# Fitting a minibinder to a thioesterase's strand edge

The target is an acyl-CoA thioesterase from a Gammaproteobacteria bacterium. Its binding site combines the edge of a beta sheet with nearby helices and loops.

Target sequence: MDKHHVEFQLPVYSFHIDSNQNVNNIVFVQWAEIARLRMMEQAGYAVETLDAKGFMGVVTETCIRYRKPMSLYDEVTIQLWIREMRRISVLLAYRFFNGEQELVAEGTQEALFVSLETGRPYRISAEERAPFERFYLPQGPESAPQ

Starting minibinder, 76 residues: MDDDENSLRIVLTPRGGTHILEQNLDRGLLRIAFAPGDDEPRVVREAVGFSPAEADELEAAAKQIRADFLARVRRR

Predicted starting complex, target first:
Amino acid sequence: MDKHHVEFQLPVYSFHIDSNQNVNNIVFVQWAEIARLRMMEQAGYAVETLDAKGFMGVVTETCIRYRKPMSLYDEVTIQLWIREMRRISVLLAYRFFNGEQELVAEGTQEALFVSLETGRPYRISAEERAPFERFYLPQGPESAPQ
Amino acid sequence: MDDDENSLRIVLTPRGGTHILEQNLDRGLLRIAFAPGDDEPRVVREAVGFSPAEADELEAAAKQIRADFLARVRRR
């Protein structure tokens, strides 16, 4: 199985900018959500089919460290991979780069698997886990984005 | 020695727990906590070194994040 991370770019728009004239720190949480949706699609769990699976991931913990501010008209490059696979959860890792390919933020999220019927923790099967194995990179991506 | 890290932390508890969003910058701390249990939670806000506008922005975001999380875990 070929291993890889999720990577894509998004522009910074005016509604991302806070009262300090920088990208609001909370926007990185929103970008992380987009990255998770991209991972789900690449794993074969497109948004339209999520309810059919009977379970979903919910983020219970987020920690993001901010190294550099970002400004209007910049472009963020987002990397997402799985740092750890557990039985009822995953530890997701992120790097965020600006248009000059400088690391502006990095962080993690823990996502718990929950049953859509009960809202309780759900142990995914080996078959359900297999589509995510290609994103499992405990050492992270080898290089910064191009 | 230096405990100040420019960071954001979010902790969401699936059932009945406290939800916390916390921004820690070099000059201070902004923390939004939601008491457990209710659809209309008590919000506890601690702001040191942040303007009212900064605190209002984080609180609004915290409310949205909490609401989205609860909708997902309470669905059906």

The binder's first strand pairs with the target's strand from Thr60 to Tyr66, while the binder's helix rests against target Ile26, Met56 and Val58. Every structure and binding outcome here is computed, and none is measured. Each design alters the working design, meaning the best binder so far.

## The paired strand and its surroundings

What happens on changing proline 14 to leucine? This proline sits in the loop after the binder's first strand, against target Thr60.

Prediction: The design binds far worse, with no reliable placement on the target. Proline's ring restricts the backbone, so it may hold this loop in a useful shape.

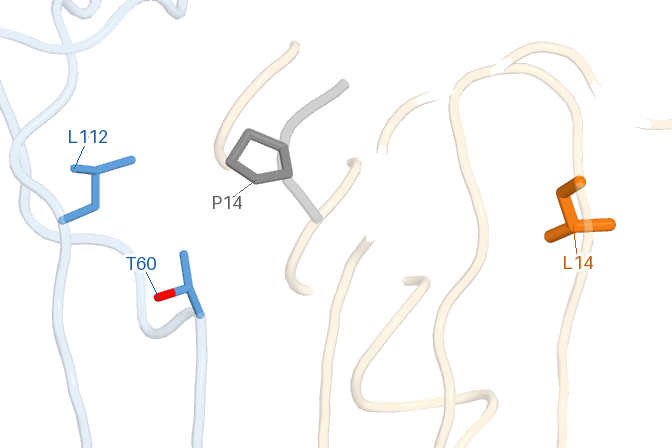
Proline 14 to leucine, overlaid on the earlier pose, with the old side chain gray, the new one orange and target Thr60 and Leu112 blue. The close-ups each come from a single predicted structure, whose polar contacts are dashed; the discussion ignores those that don't recur across predictions.

What about alanine 47 to proline? The alanine lies in the binder's fourth strand and has no steady target contact.

Prediction: Binding is much worse, and the pose is uncertain. Contacts do not explain this, but proline lacks a backbone amide hydrogen and may disrupt the binder's own sheet.

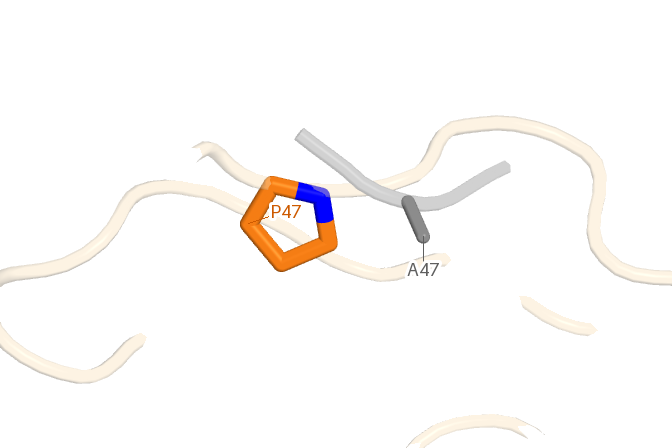
Alanine 47 to proline, overlaid on the earlier pose, with no target residue nearby.

How do asparagine 6 to lysine, serine 7 to aspartate and glutamate 57 to serine fare? Asn6 pairs backbones with target Tyr66, Ser7 rests on target Arg65, and the helix's Glu57 grazes target Asp18 and Asn24.

Prediction: The trio binds far worse and finds no clear pose. Aspartate is a poor strand former and may weaken the pairing, though its effect is not isolated.

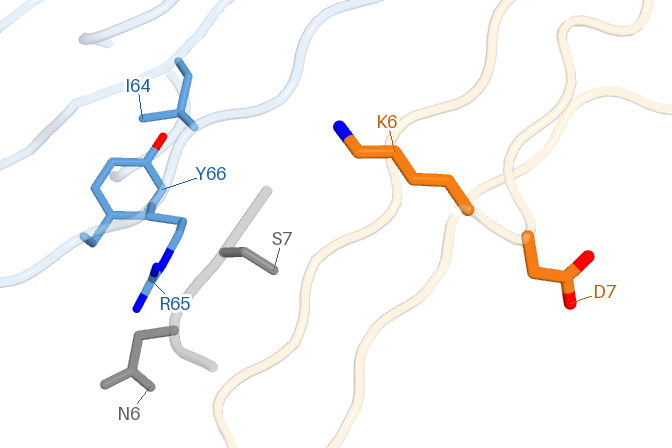
Serine 7 to aspartate and asparagine 6 to lysine, overlaid on the earlier pose beside target Ile64, Arg65 and Tyr66.

Does leucine 25 to isoleucine matter? This second-strand leucine only brushes target Asn25.

Prediction: Binding is much worse, without a dependable pose. So faint a contact explains little; branching nearer the backbone might disturb the binder's own packing.

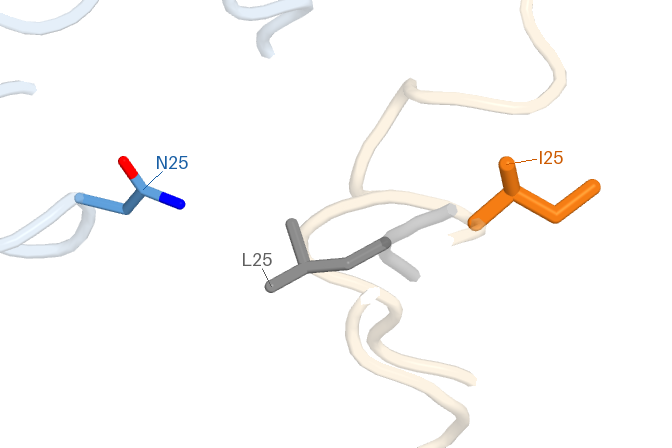
Leucine 25 to isoleucine, overlaid on the earlier pose near target Asn25.

## The strand's nonpolar face and the helix

What follows from isoleucine 10 to valine, glutamate 57 to serine and arginine 76 to tryptophan? Ile10 packs against target Val29 and Thr62 and pairs backbones with the latter. Glu57 skims the target, and the terminal Arg76 has no steady partner there.

Prediction: This design binds far worse, its placement unresolved. Valine may underfill the space beside target Val29, but the other changes could contribute.

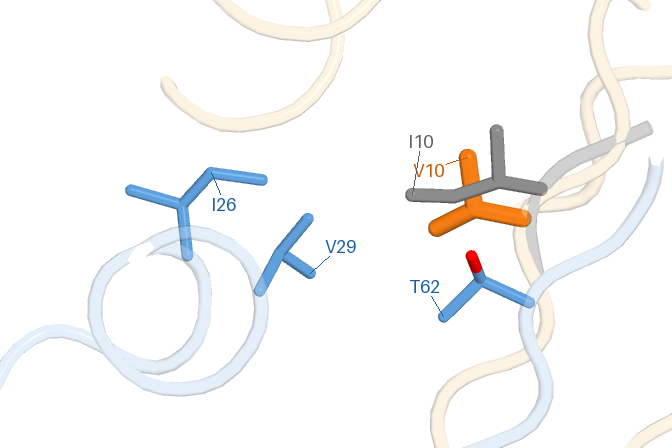
Isoleucine 10 to valine beside target Ile26, Val29 and Thr62.

What about leucine 8 to isoleucine, isoleucine 10 to leucine and arginine 15 to tyrosine? Leu8 lies against target Ile26 and Tyr66, on the same strand face as Ile10. The loop's Arg15 sits near the similarly charged target Arg120.

Prediction: Much worse binding results, and no convincing pose emerges. The strand changes preserve size and greasiness, so shape may matter, unless the tyrosine is responsible.

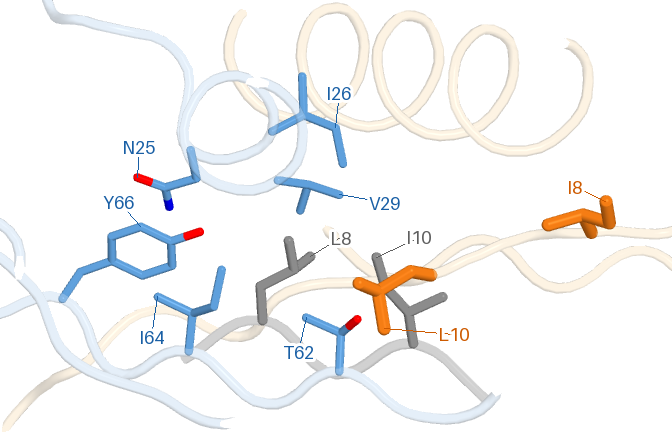
Leucine 8 to isoleucine and isoleucine 10 to leucine, overlaid on the earlier pose near target Ile26, Val29, Thr62 and Tyr66.

How does the binder respond to arginine 15 to phenylalanine, isoleucine 65 to leucine and valine 73 to leucine? Arg15 neighbors target Arg120, while the helix's Ile65 and Val73 touch target Ile26 and Val58, respectively.

Prediction: It binds far worse and cannot be placed reliably. Any relief from charge repulsion may be outweighed by altered loop shape or helix packing.

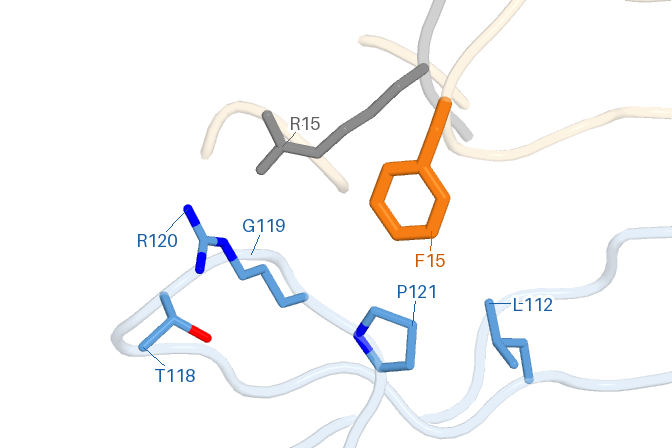
Arginine 15 to phenylalanine near target Leu112, Arg120 and Pro121.

What do serine 7 to threonine, glutamate 57 to arginine and arginine 72 to valine do? Ser7 touches target Arg65, and Glu57 grazes target Asp18 and Asn24. From the helix, Arg72 forms a salt bridge with target Glu33 and leans on target Met56, close to the positive target Arg36.

Prediction: The combination binds better and becomes the working design. Val72 nestles against target Met56 and Val58, Thr7 keeps the contact with target Arg65, and Arg57 has no steady partner. Binder Glu54 loses its hydrogen bond to target Asn20, and binder Ile65 loosens from target Ile26. Valine plausibly suits the nonpolar patch and threonine the strand, but no change can be credited alone.

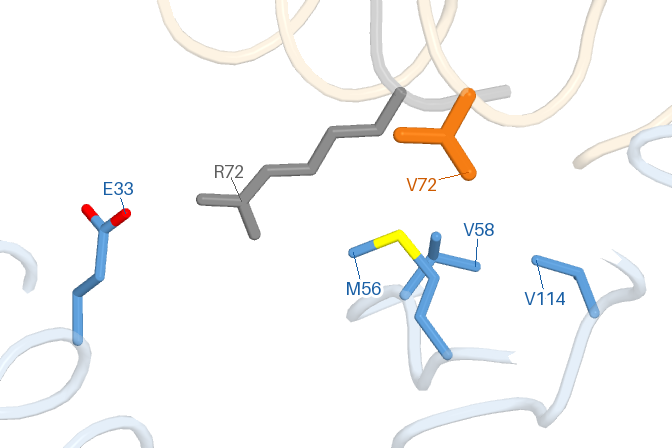
Arginine 72 to valine among target Glu33, Met56, Val58 and Val114.

## Polar contacts and the ends of the helix

What comes of threonine 7 to methionine, arginine 9 to leucine and glutamine 23 to asparagine? Thr7 and Arg9 rest on target Arg65 and Cys63, and the second strand's Gln23 hydrogen bonds to target Asn25.

Prediction: Binding is far worse, with no settled pose. Asparagine may be too short for that bond, or the strand may need its polar side chains.

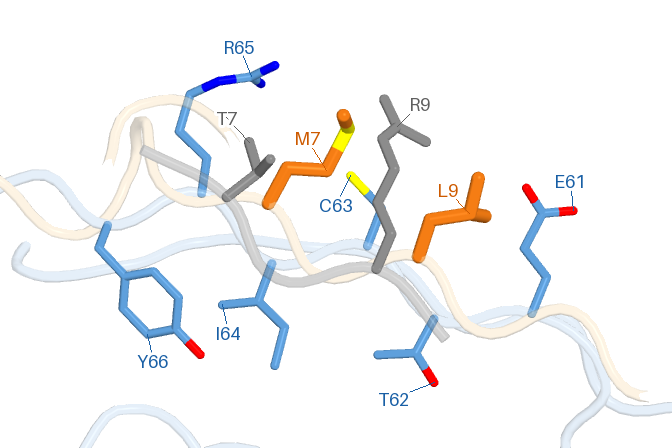
Threonine 7 to methionine and arginine 9 to leucine, overlaid on the earlier pose along target Glu61 through Tyr66.

And proline 52 to aspartate? This proline sits at the start of the binder's helix, without steady target contact.

Prediction: This binds better, and the change joins the working design. Asp52 also has no steady target contact, and a salt bridge from binder Glu5 to target Arg65 disappears, so contacts do not explain the gain. A negative charge may stabilize the helix's amino end.

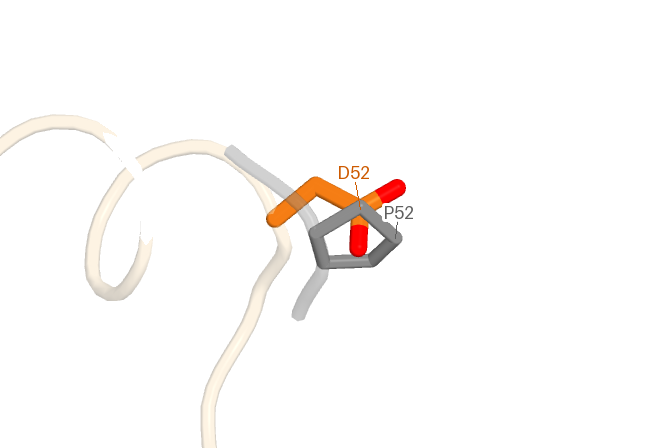
Proline 52 to aspartate, with no target residue nearby.

What happens with arginine 15 to asparagine, glycine 49 to alanine and valine 72 to arginine? Arg15 lies near target Arg120, the loop's Gly49 has no steady target contact, and Val72 covers target Met56 and Val58.

Prediction: The design binds much worse, its pose uncertain. That fits a preference for valine at binder position 72, although either loop change could be responsible.

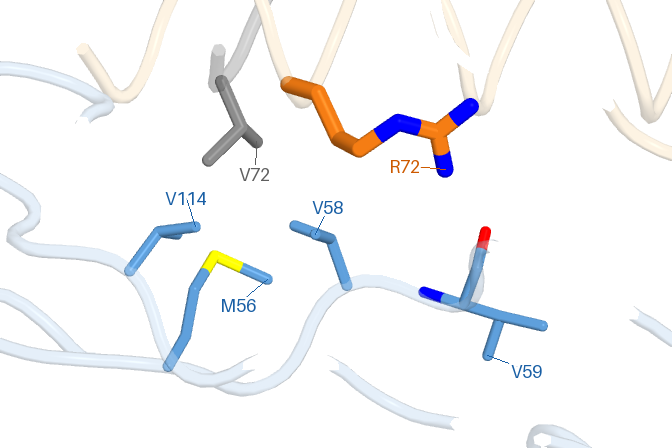
Valine 72 to arginine, overlaid on the earlier pose near target Met56, Val58, Val59 and Val114.

## The loop and its flanking strands

How do proline 14 to leucine, glutamate 22 to arginine and alanine 33 to glutamate fare? Pro14 now only brushes target Thr60 and Leu112. Glu22 and Ala33, in the second and third strands, lack steady target contacts.

Prediction: Together they bind far worse. Leu14 reaches target Leu112 and Pro121, and binder Val11 meets target Glu61, while binder Arg9 leaves target Cys63. The new packing may not repay a looser loop or altered surface charges.

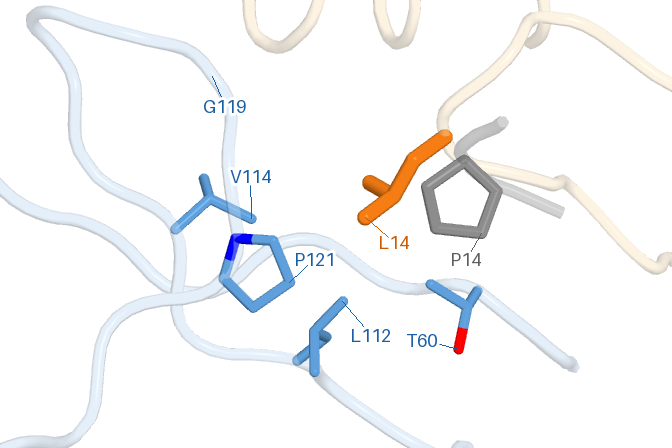
Proline 14 to leucine near target Thr60, Leu112 and Pro121.

What if proline 14 to leucine accompanies histidine 19 to glutamate and phenylalanine 50 to methionine? Pro14 grazes the target; neither His19 in the second strand nor Phe50 in a loop steadily touches it.

Prediction: Binding is much worse, with no trustworthy placement. Disturbance of the binder's own fold is one possible cause.

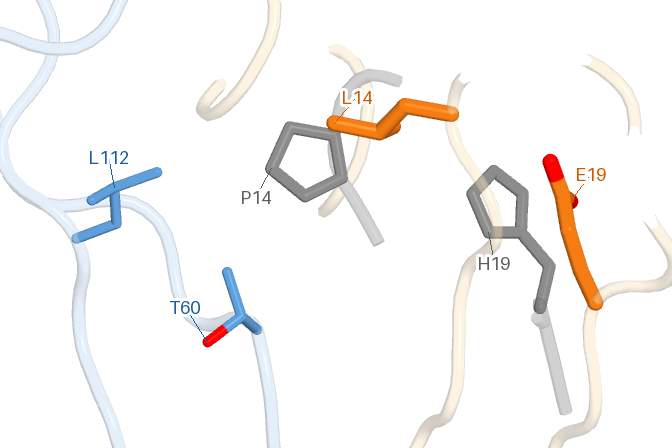
Proline 14 to leucine and histidine 19 to glutamate, overlaid on the earlier pose near target Thr60 and Leu112.

What does proline 14 to leucine do alone in this working design, where the proline skims target Thr60 and Leu112?

Prediction: The design binds far worse. Leu14 packs against target Leu112 and Pro121, and binder Glu5, Val11 and Leu12 gain contacts with target Arg65, Glu61 and Thr60, respectively. However, binder Gln23 loses its hydrogen bond to target Asn25. Proline's backbone geometry seems to matter more than the added contacts.

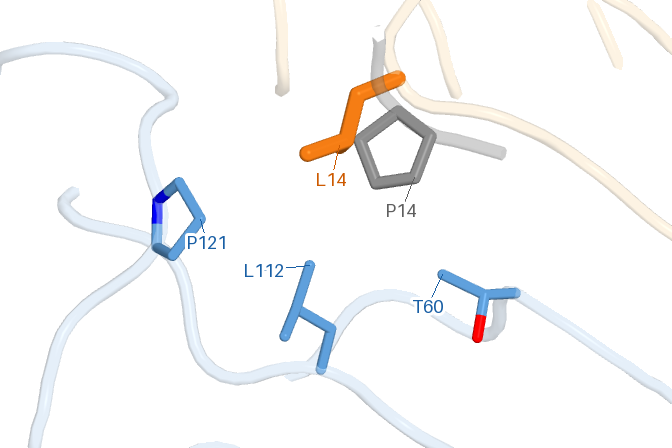
Proline 14 to leucine beside target Thr60, Leu112 and Pro121.

What about glutamate 22 to arginine alone? This second-strand glutamate has no steady target partner.

Prediction: Much worse binding follows, without a clear pose. Contacts offer no explanation, though reversing the charge may upset interactions within the binder.

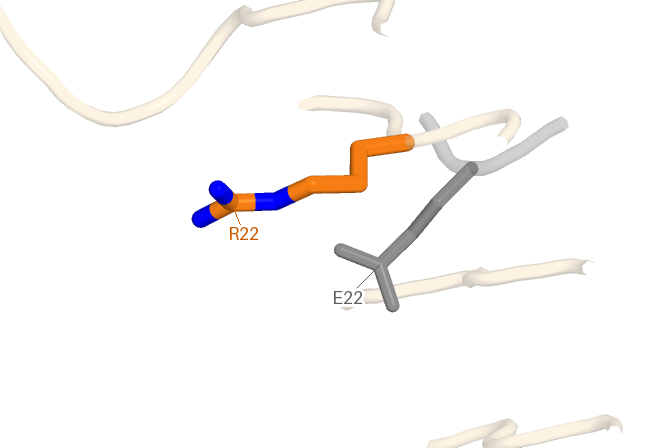
Glutamate 22 to arginine, with no target residue nearby.

How do proline 14 to leucine, glutamate 22 to arginine and glutamine 23 to arginine combine? Of these residues, only Gln23 has a firm contact, its hydrogen bond to target Asn25.

Prediction: The result binds far worse and has no reliable pose. The first two changes are each unfavorable alone, so Arg23's role is unclear.

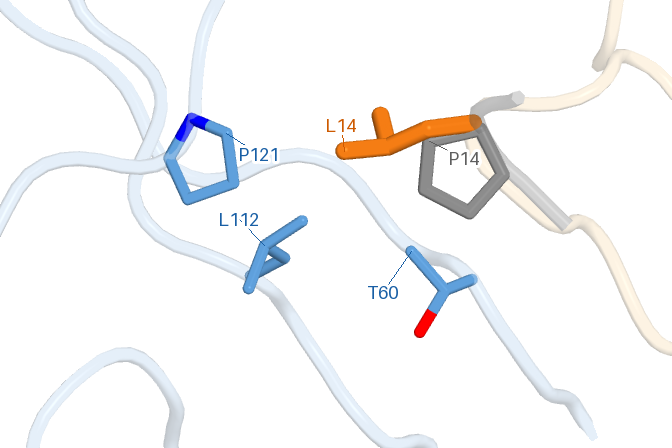
Proline 14 to leucine with target Thr60, Leu112 and Pro121.

What follows from proline 14 to leucine, isoleucine 20 to valine and glutamate 59 to valine? Pro14 lightly touches the target, while Ile20 in the second strand and Glu59 in the helix make no steady contact.

Prediction: Binding is much worse, and placement is uncertain. Losing the proline may be enough to account for it.

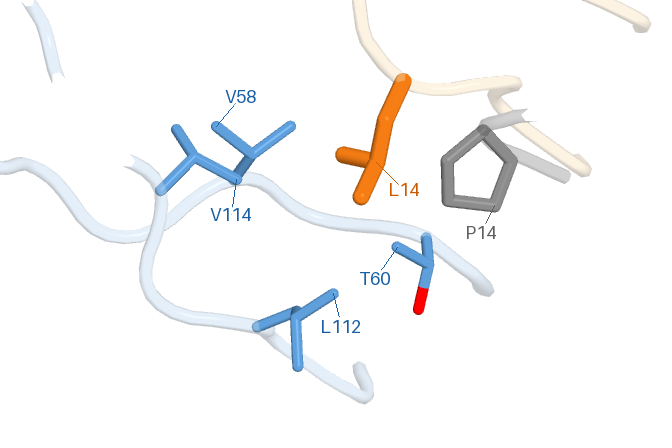
Proline 14 to leucine near target Val58, Thr60, Leu112 and Val114.

What do glutamate 5 to phenylalanine, isoleucine 10 to glutamine and isoleucine 65 to leucine do? Glu5, just before the first strand, grazes target Arg65. Ile10 packs against target Val29 and Thr62, and Ile65 brushes target Ile26 and Val29.

Prediction: This design binds far worse, with its pose unresolved. Polar glutamine may fit Ile10's site poorly, though the other changes cloud that reading.

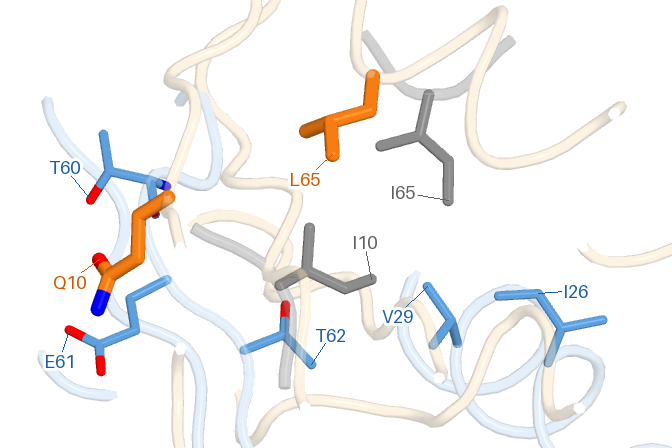
Isoleucine 10 to glutamine and isoleucine 65 to leucine, overlaid on the earlier pose near target Ile26, Val29 and Thr62.

## The whole interface

The best design carries serine 7 to threonine, proline 52 to aspartate, glutamate 57 to arginine and arginine 72 to valine. It is predicted to bind far better than the start, with a confidently modelled interface. Here binder Arg57 hydrogen bonds to the backbone of target Phe15 and rests on target Asn24, while binder Arg9 forms a salt bridge with target Glu61.

Final sequence: MDDDENTLRIVLTPRGGTHILEQNLDRGLLRIAFAPGDDEPRVVREAVGFSDAEADRLEAAAKQIRADFLAVVRRR

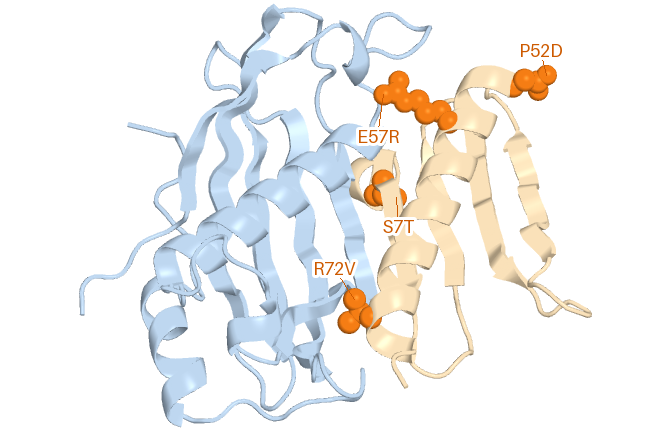
The final complex, with the target pale blue, the binder pale orange and side chains that differ from the start as orange spheres.

The predictions favor a binder strand whose positions 6, 8, 10 and 12 pair backbones with target Tyr66, Ile64, Thr62 and Thr60. Nonpolar Leu8 and Ile10 cover target Ile26 and Val29, and polar Gln23 reaches target Asn25. On the binder's helix, they favor nonpolar Leu58 and Ala61 against target Ile26, and Phe69 with a compact Val72 over the patch around target Val58. The benefits of Thr7, Arg57 and Val72 are seen only as a group, whereas Asp52 helps as a single change.

In the binder, the predictions argue against leucine at 14, arginine at 22, isoleucine at 25 and proline at 47, each unfavorable alone. Replacing Ile10 or Arg15 also looks risky, although those changes appear only alongside others.